# Fitting a minibinder to a YbaB/EbfC family protein

The binder covers a hydrophobic stretch of target helix, the neighbouring strand and a polar loop, all bordered by charged side chains. This surface belongs to a YbaB/EbfC family nucleoid-associated protein from Candidatus Dojkabacteria bacterium.

Target sequence: MGIMNVPKAMYKAQQAKKQMSKIQVAGTSGSVSILMNGLNEIVEIEIDEEGLTDSDTISRDEFEKILKKLKDQFKNAMSDAKEQLEKEMMNSANLDDIKEMLGL

Starting binder, with 70 residues and three helices: DEEEAARVLEAALEDPDYRFTKREIKLIVTFAIKAGAKASGSPGNPNSVPILFALDFLEEEFERRRRRQQ

Modelled complex:
Amino acid sequence: MGIMNVPKAMYKAQQAKKQMSKIQVAGTSGSVSILMNGLNEIVEIEIDEEGLTDSDTISRDEFEKILKKLKDQFKNAMSDAKEQLEKEMMNSANLDDIKEMLGL
Amino acid sequence: DEEEAARVLEAALEDPDYRFTKREIKLIVTFAIKAGAKASGSPGNPNSVPILFALDFLEEEFERRRRRQQ
Repeated sequence: MGIMNVPKAMYKAQQAKKQMSKIQVAGTSGSVSILMNGLNEIVEIEIDEEGLTDSDTISRDEFEKILKKLKDQFKNAMSDAKEQLEKEMMNSANLDDIKEMLGL
Repeated sequence: DEEEAARVLEAALEDPDYRFTKREIKLIVTFAIKAGAKASGSPGNPNSVPILFALDFLEEEFERRRRRQQ
């Protein structure tokens, strides 16, 4: 195959991108949940305010502590989401489908 | 919703005795996350760095105000 037809290659690339975007995984840590797709895009971020504190009112000092926890939870949720995506992409059914769409 | 988050944050920065509700905390954090996500420049490339930076900025602003109030 010396020269690939440009319109066909673009169509295949678009179809592969579309199929990869349908792959979705979730990463979670504490109060943070992140939904990520096969293109490494953040689709949704959820913060569970009921899990942040038991207090009805929160001082500024308490909020600062909550912020430190949320930053760590966000980092961990991102790492978890990326690990789940790697596992999902390594699933033999998904891998075979993606290879076929890319002509591999 | 963004305007409400900004008003609550401004009030809290001016008053060291301000008390937040859980709803107000979620509102402020969500605003910071959305601002960080927009600053990433591309919805098709997930990037946690601008989001973490927005949360760091919020934490630093509270710390800066504490120092001035001592």

Every structure and every effect on binding described here is computed rather than measured. Each mutant is made from, and compared with, the parent sequence, meaning the best design so far. Target residues are marked as such; all others belong to the binder.

## The first loop and the contact helices

Q: What does K22W, early in helix 2, do?

A: Predicted binding stays about the same, and the parent sequence is kept. Lys22 forms a salt bridge with target Glu50 and a hydrogen bond to the backbone of target Thr53. Tryptophan gives up both, and Lys26 loses its polar contacts too. The ring reaches target Ile47 and Leu52, which may compensate.

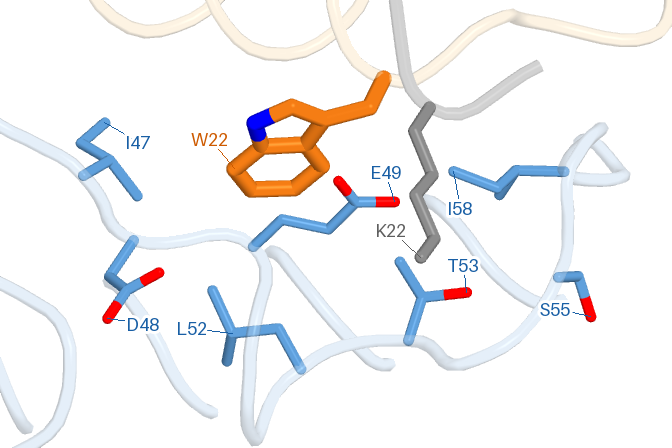
K22W near target Ile47, Glu49, Leu52 and Thr53, with the old side chain gray, the new one orange and target residues blue. The close-ups each come from a single predicted structure, whose polar contacts are dashed; a bond that most other predictions lack is treated as absent in the text.

Q: What about K22F together with I51V in helix 3?

A: The modelled interaction holds level, so neither is adopted. Phe22 also trades lysine's polar bonds for hydrophobic contact, here with target Ile47, Leu52 and Ile58. Val51 still meets target Phe74, as isoleucine does.

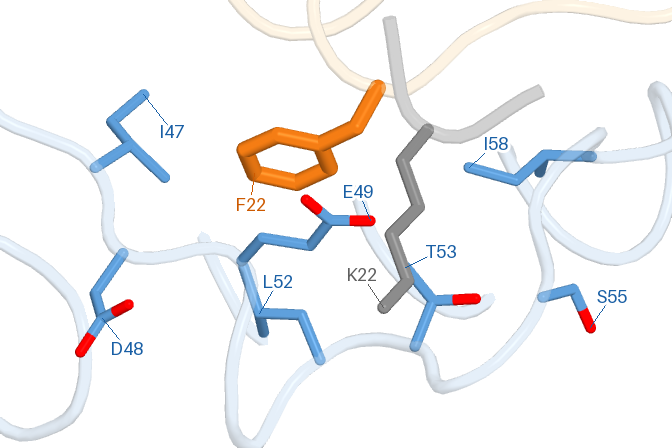
K22F beside target Ile47, Glu49, Leu52 and Ile58.

Q: How does F20L, in the first loop, fare?

A: This mutant is predicted to bind more tightly and becomes the parent sequence. Leu20 keeps the backbone hydrogen bond with target Ile58 and rests against target Arg60 and Phe63, covering less than phenylalanine does. Nearby Ile25 now reaches target Leu52 and Ile66, suggesting that the smaller side chain lets helix 2 settle closer.

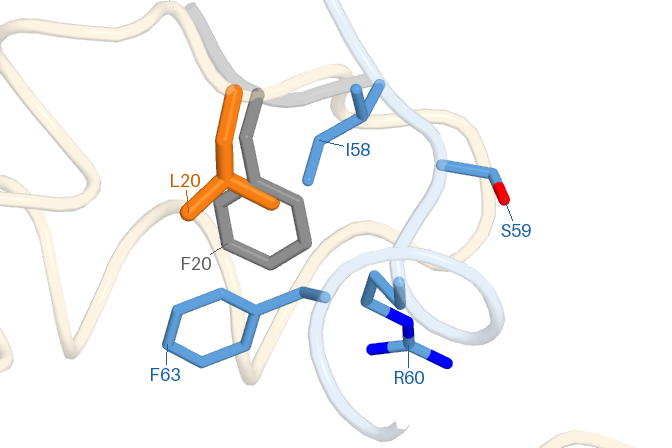
F20L among target Ile58, Ser59, Arg60 and Phe63.

Q: What follows from I51L in helix 3?

A: By the model, binding is about as likely as before, and Ile51 stays. Both isomers lie against target Phe74, which seems to tolerate differently shaped aliphatic partners.

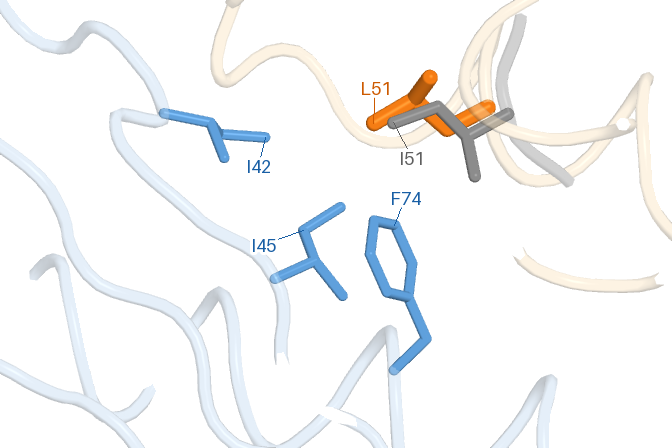
I51L near target Ile42, Ile45 and Phe74.

Q: What happens with L20Y in the loop and F62E in helix 3?

A: The modelled interaction gets weaker, and both are dropped. Tyr20 keeps the backbone bond but leaves target Arg60. Glu62 forms a salt bridge with that arginine, while Gln69 loses its hydrogen bond to it. Replacing a ring with a charge beside target Phe63 may be costly, though either mutation could be responsible.

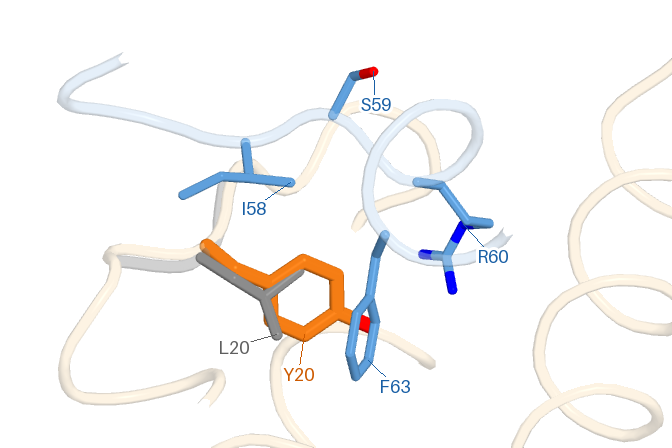
L20Y with target Ile58, Arg60 and Phe63.

Q: How does K22I in helix 2 compare?

A: Weaker binding is predicted, so lysine stays. Ile22 still touches target Glu49 and Thr53 but cannot make lysine's salt bridge or hydrogen bond. Unlike the aromatic replacements, it reaches neither target Ile47 nor Leu52, so the loss apparently goes unrepaid.

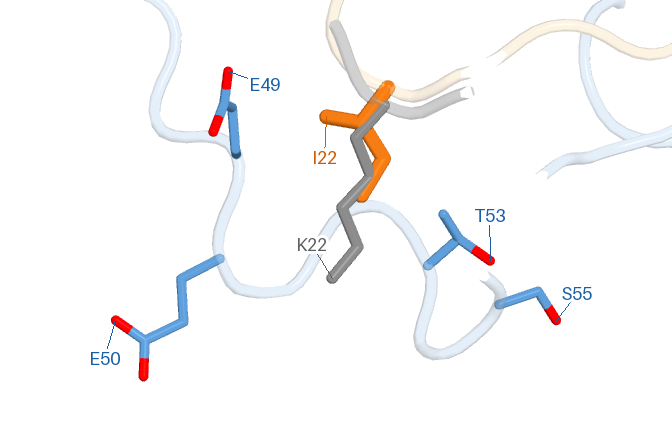
K22I beside target Glu49, Glu50 and Thr53.

## The loops and the rim

Q: What do G44E and N45H do in the second loop?

A: They leave predicted binding essentially unchanged and are not kept. The original residues only brush the target. His45 gains a hydrogen bond to target Glu41, but Glu44 finds no lasting partner and Pro46 loses contact with target Asn40.

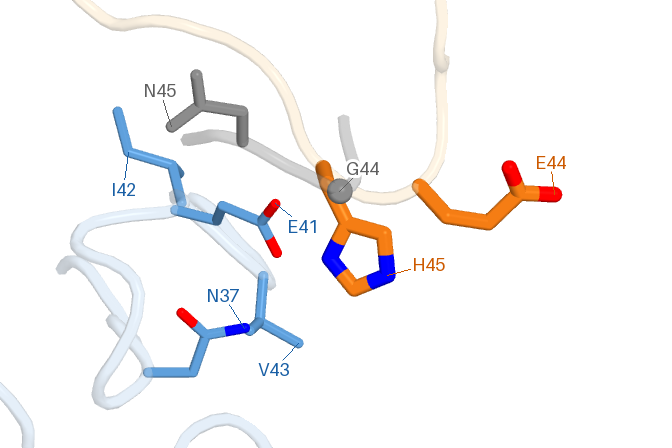
G44E and N45H near target Glu41 and Ile42, with the old binder laid onto the new pose.

Q: And D15G in the first loop, with E63K in helix 3?

A: The model finds little difference, and the parent sequence stands. Position 15 grazes target Arg60 either way. Lys63 lies against target Glu64 and removes a nearby like charge, yet forms no salt bridge.

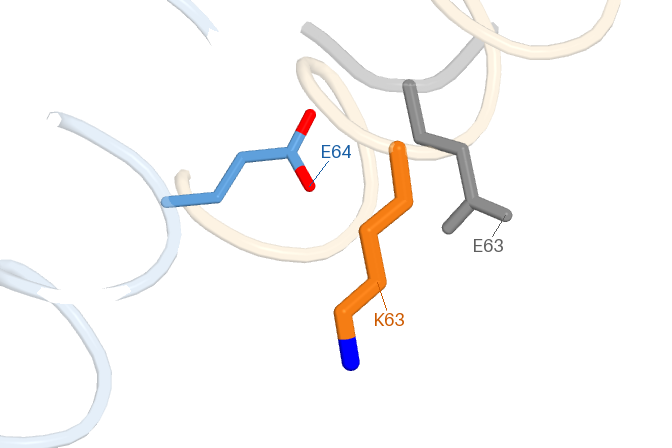
E63K next to target Glu64.

Q: What comes of an arginine in each loop, L20R and P46R?

A: The mutant is less likely to bind, by the model, and is set aside. Arg46 touches target Asn40, as proline does. Arg20 keeps the backbone bond but puts a positive charge beside target Arg60. Repulsion is a plausible cause, although this pair does not isolate it.

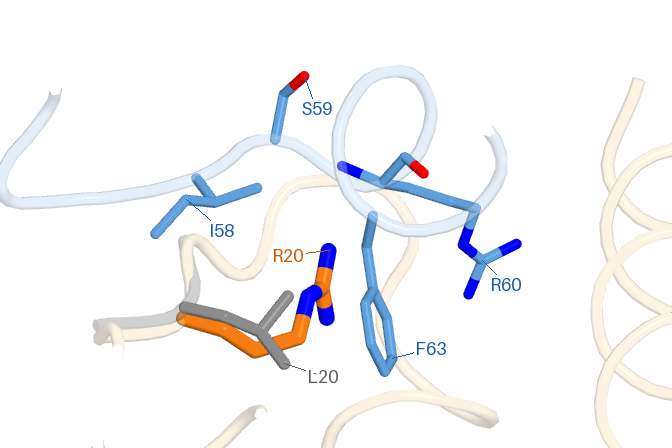
L20R alongside target Ile58, Arg60 and Phe63.

Q: What is the effect of P46I in the second loop?

A: Predicted affinity hardly moves, and proline remains. The contact shifts from target Asn40 to target Ile42, so a hydrophobic pairing at this edge seems to add little.

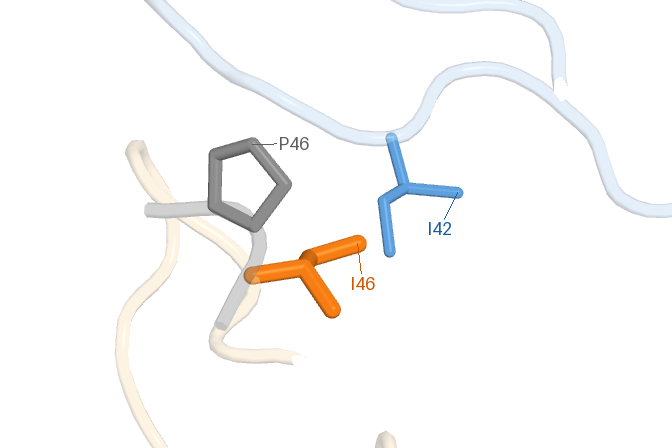
P46I near target Ile42, with the old binder laid onto the new pose.

## Along the target's loop and helix

Q: How do K22R in helix 2 and L55I in helix 3 fare together?

A: The modelled interaction gets stronger, and both enter the parent sequence. Arg22 gives up the salt bridge with target Glu50, but hydrogen-bonds to the backbone of target Thr53, Asp54 and Ser55; its several donors suit a loop's exposed carbonyls. Ile55 keeps leucine's contact with target Lys71 and adds target Leu67 and Phe74. Either mutation, or both, could supply the gain.

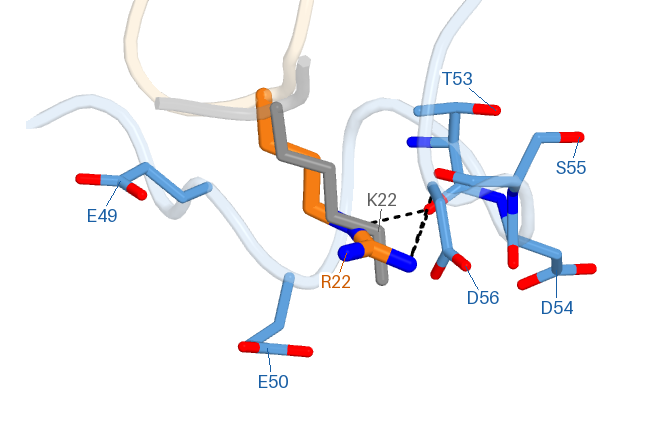
K22R with target Glu50, Thr53, Asp54 and Ser55.

Q: What does D56A do in helix 3?

A: It is predicted to bind more weakly, so aspartate is retained. Asp56 forms a salt bridge with target Lys71, which the short, neutral alanine scarcely reaches. Losing that charge pair probably explains the decline.

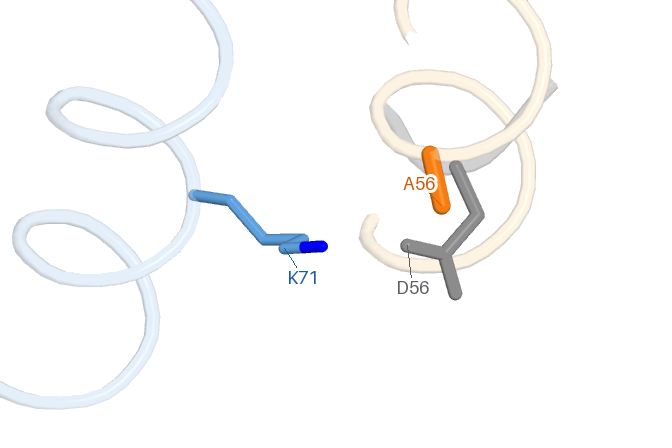
D56A opposite target Lys71.

Q: What about P46F in the second loop, with L52M and E63L in helix 3?

A: Binding becomes less likely in the model, and none is kept. Phe46 meets target Ile42 more fully than proline does, Met52 preserves contact with target Lys71 and Lys75, and position 63 remains marginal. Ala12 loses its backbone hydrogen bond to target Arg60, but the contacts identify no single culprit.

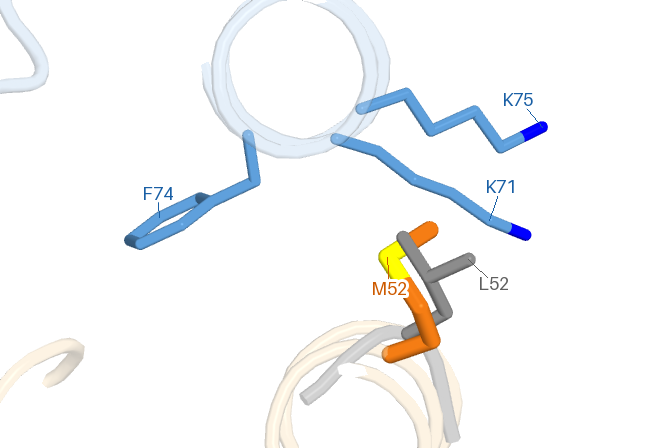
L52M near target Lys71, Phe74 and Lys75.

Q: What does L52M do alone?

A: Predicted binding is much the same, and leucine stays. Methionine keeps contact with target Lys71 while letting go of target Lys75. The previous decline therefore seems to involve P46F, E63L or the combination.

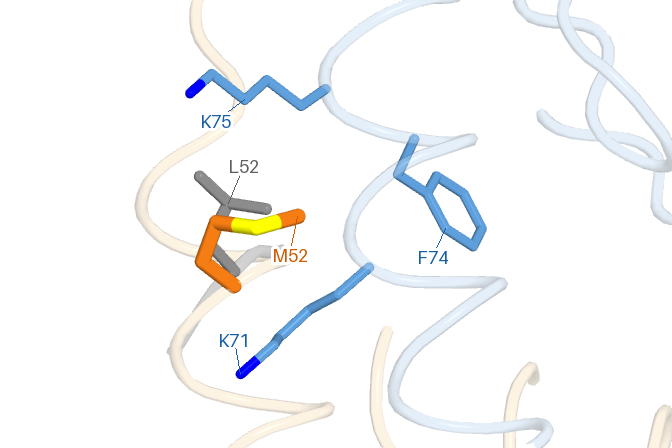
L52M beside target Lys71, Phe74 and Lys75.

## The polar borders

Q: What happens with L13E in helix 1, R19K in the first loop and R22Q in helix 2?

A: This mutant is far less likely to bind, by the model, and is discarded. In the parent sequence, Leu13 skims target Arg60, Arg19 hydrogen-bonds to target Thr57, and Arg22 holds the same target loop. The mutant cannot be placed reliably, so its contacts are unknown. Losing both arginines may release that loop, but L13E could also contribute.

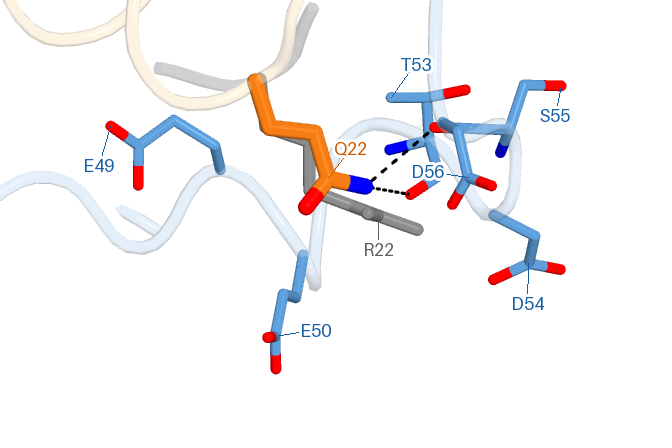
R22Q with target Glu49, Thr53, Asp54 and Ser55.

Q: How do N45K in the second loop and P50D and Q69E in helix 3 compare?

A: Tighter binding is predicted, and all three join the parent sequence. Glu69 turns glutamine's hydrogen bond with target Arg60 into a salt bridge. Position 45 stays peripheral, position 50 still has no stable partner, and Leu52 gains contact with target Met78. The new charge pair is a plausible explanation, but is not tested alone.

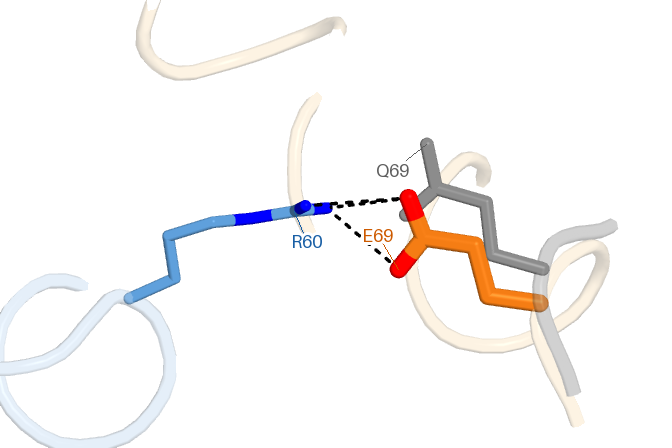
Q69E facing target Arg60.

Q: What follows from V49D and E69D, both in helix 3?

A: The modelled interaction is about as strong as before, so the parent sequence is unchanged. Neither residue at position 49 engages the target consistently. Asp69 keeps the salt bridge with target Arg60, suggesting that either acid can reach.

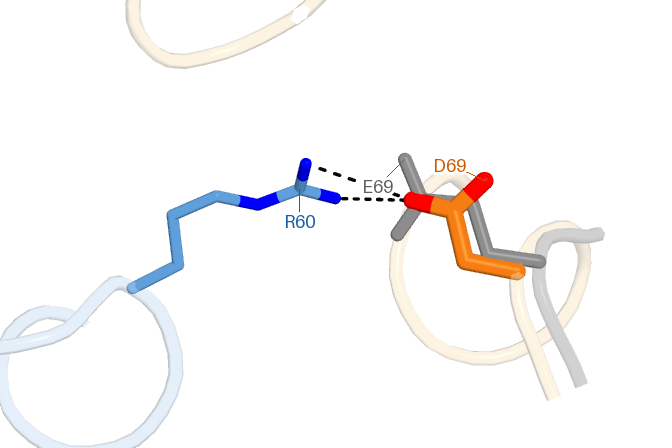
E69D facing target Arg60.

Q: What do R22M and K26R in helix 2 do with I55V in helix 3?

A: Together they weaken predicted binding and are not adopted. Met22 touches target Leu52 but loses arginine's hydrogen bonds to the loop. Arg26 pairs with target Glu49, giving up lysine's salt bridge with target Glu46 and hydrogen bond to the backbone of target Ile47. Val55 keeps isoleucine's partners. The lost hydrogen bonds may matter most, though the effects cannot be separated.

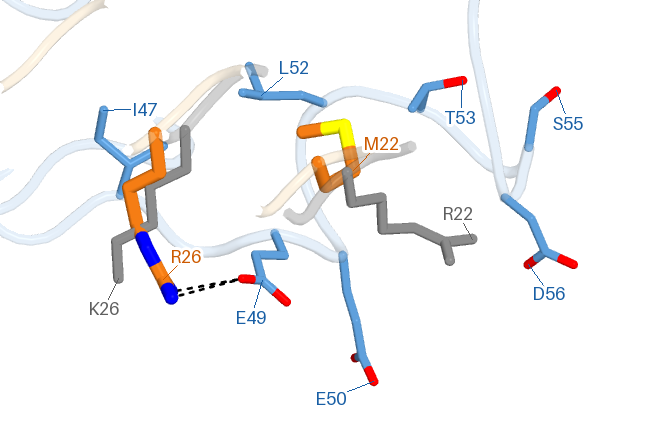
R22M and K26R near target Ile47, Glu49, Leu52 and Thr53.

## The whole interface

The best design carries F20L, K22R, N45K, P50D, L55I and Q69E. Its complex is predicted with confidence, and by the model it is far more likely to bind than the starting design.

Final sequence: DEEEAARVLEAALEDPDYRLTRREIKLIVTFAIKAGAKASGSPGKPNSVDILFAIDFLEEEFERRRRREQ

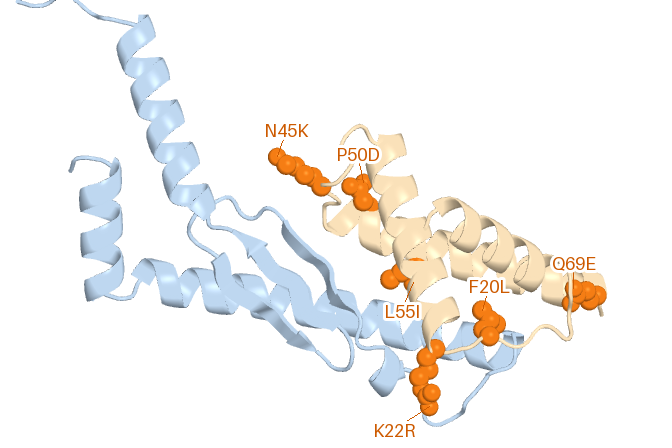
The final complex, with the target pale blue, the binder pale orange and side chains that differ from the start as orange spheres.

The predictions favor a hydrophobic centre: Leu20, Ile25 and Phe62 around target Phe63, and Ile33, Ile51 and Ile55 around target Phe74. Leucine at position 20 is the only gain traced to a single mutation. Positions 51 and 52 tolerate similar nonpolar side chains.

Around this centre, they favor hydrogen-bond donors facing the target's loop and strand, supplied by Arg19, Arg22 and Lys26. They also favor complementary charges along its helix: Asp56 for target Lys71, and an acid at position 69 for target Arg60.

The predictions argue against removing the charge at position 56 or putting isoleucine at position 22, where an aromatic ring merely breaks even. With less certainty, because the mutations come in groups, they also discourage a positive charge at position 20, an acid at position 62, and replacing both arginines that hold the target's loop.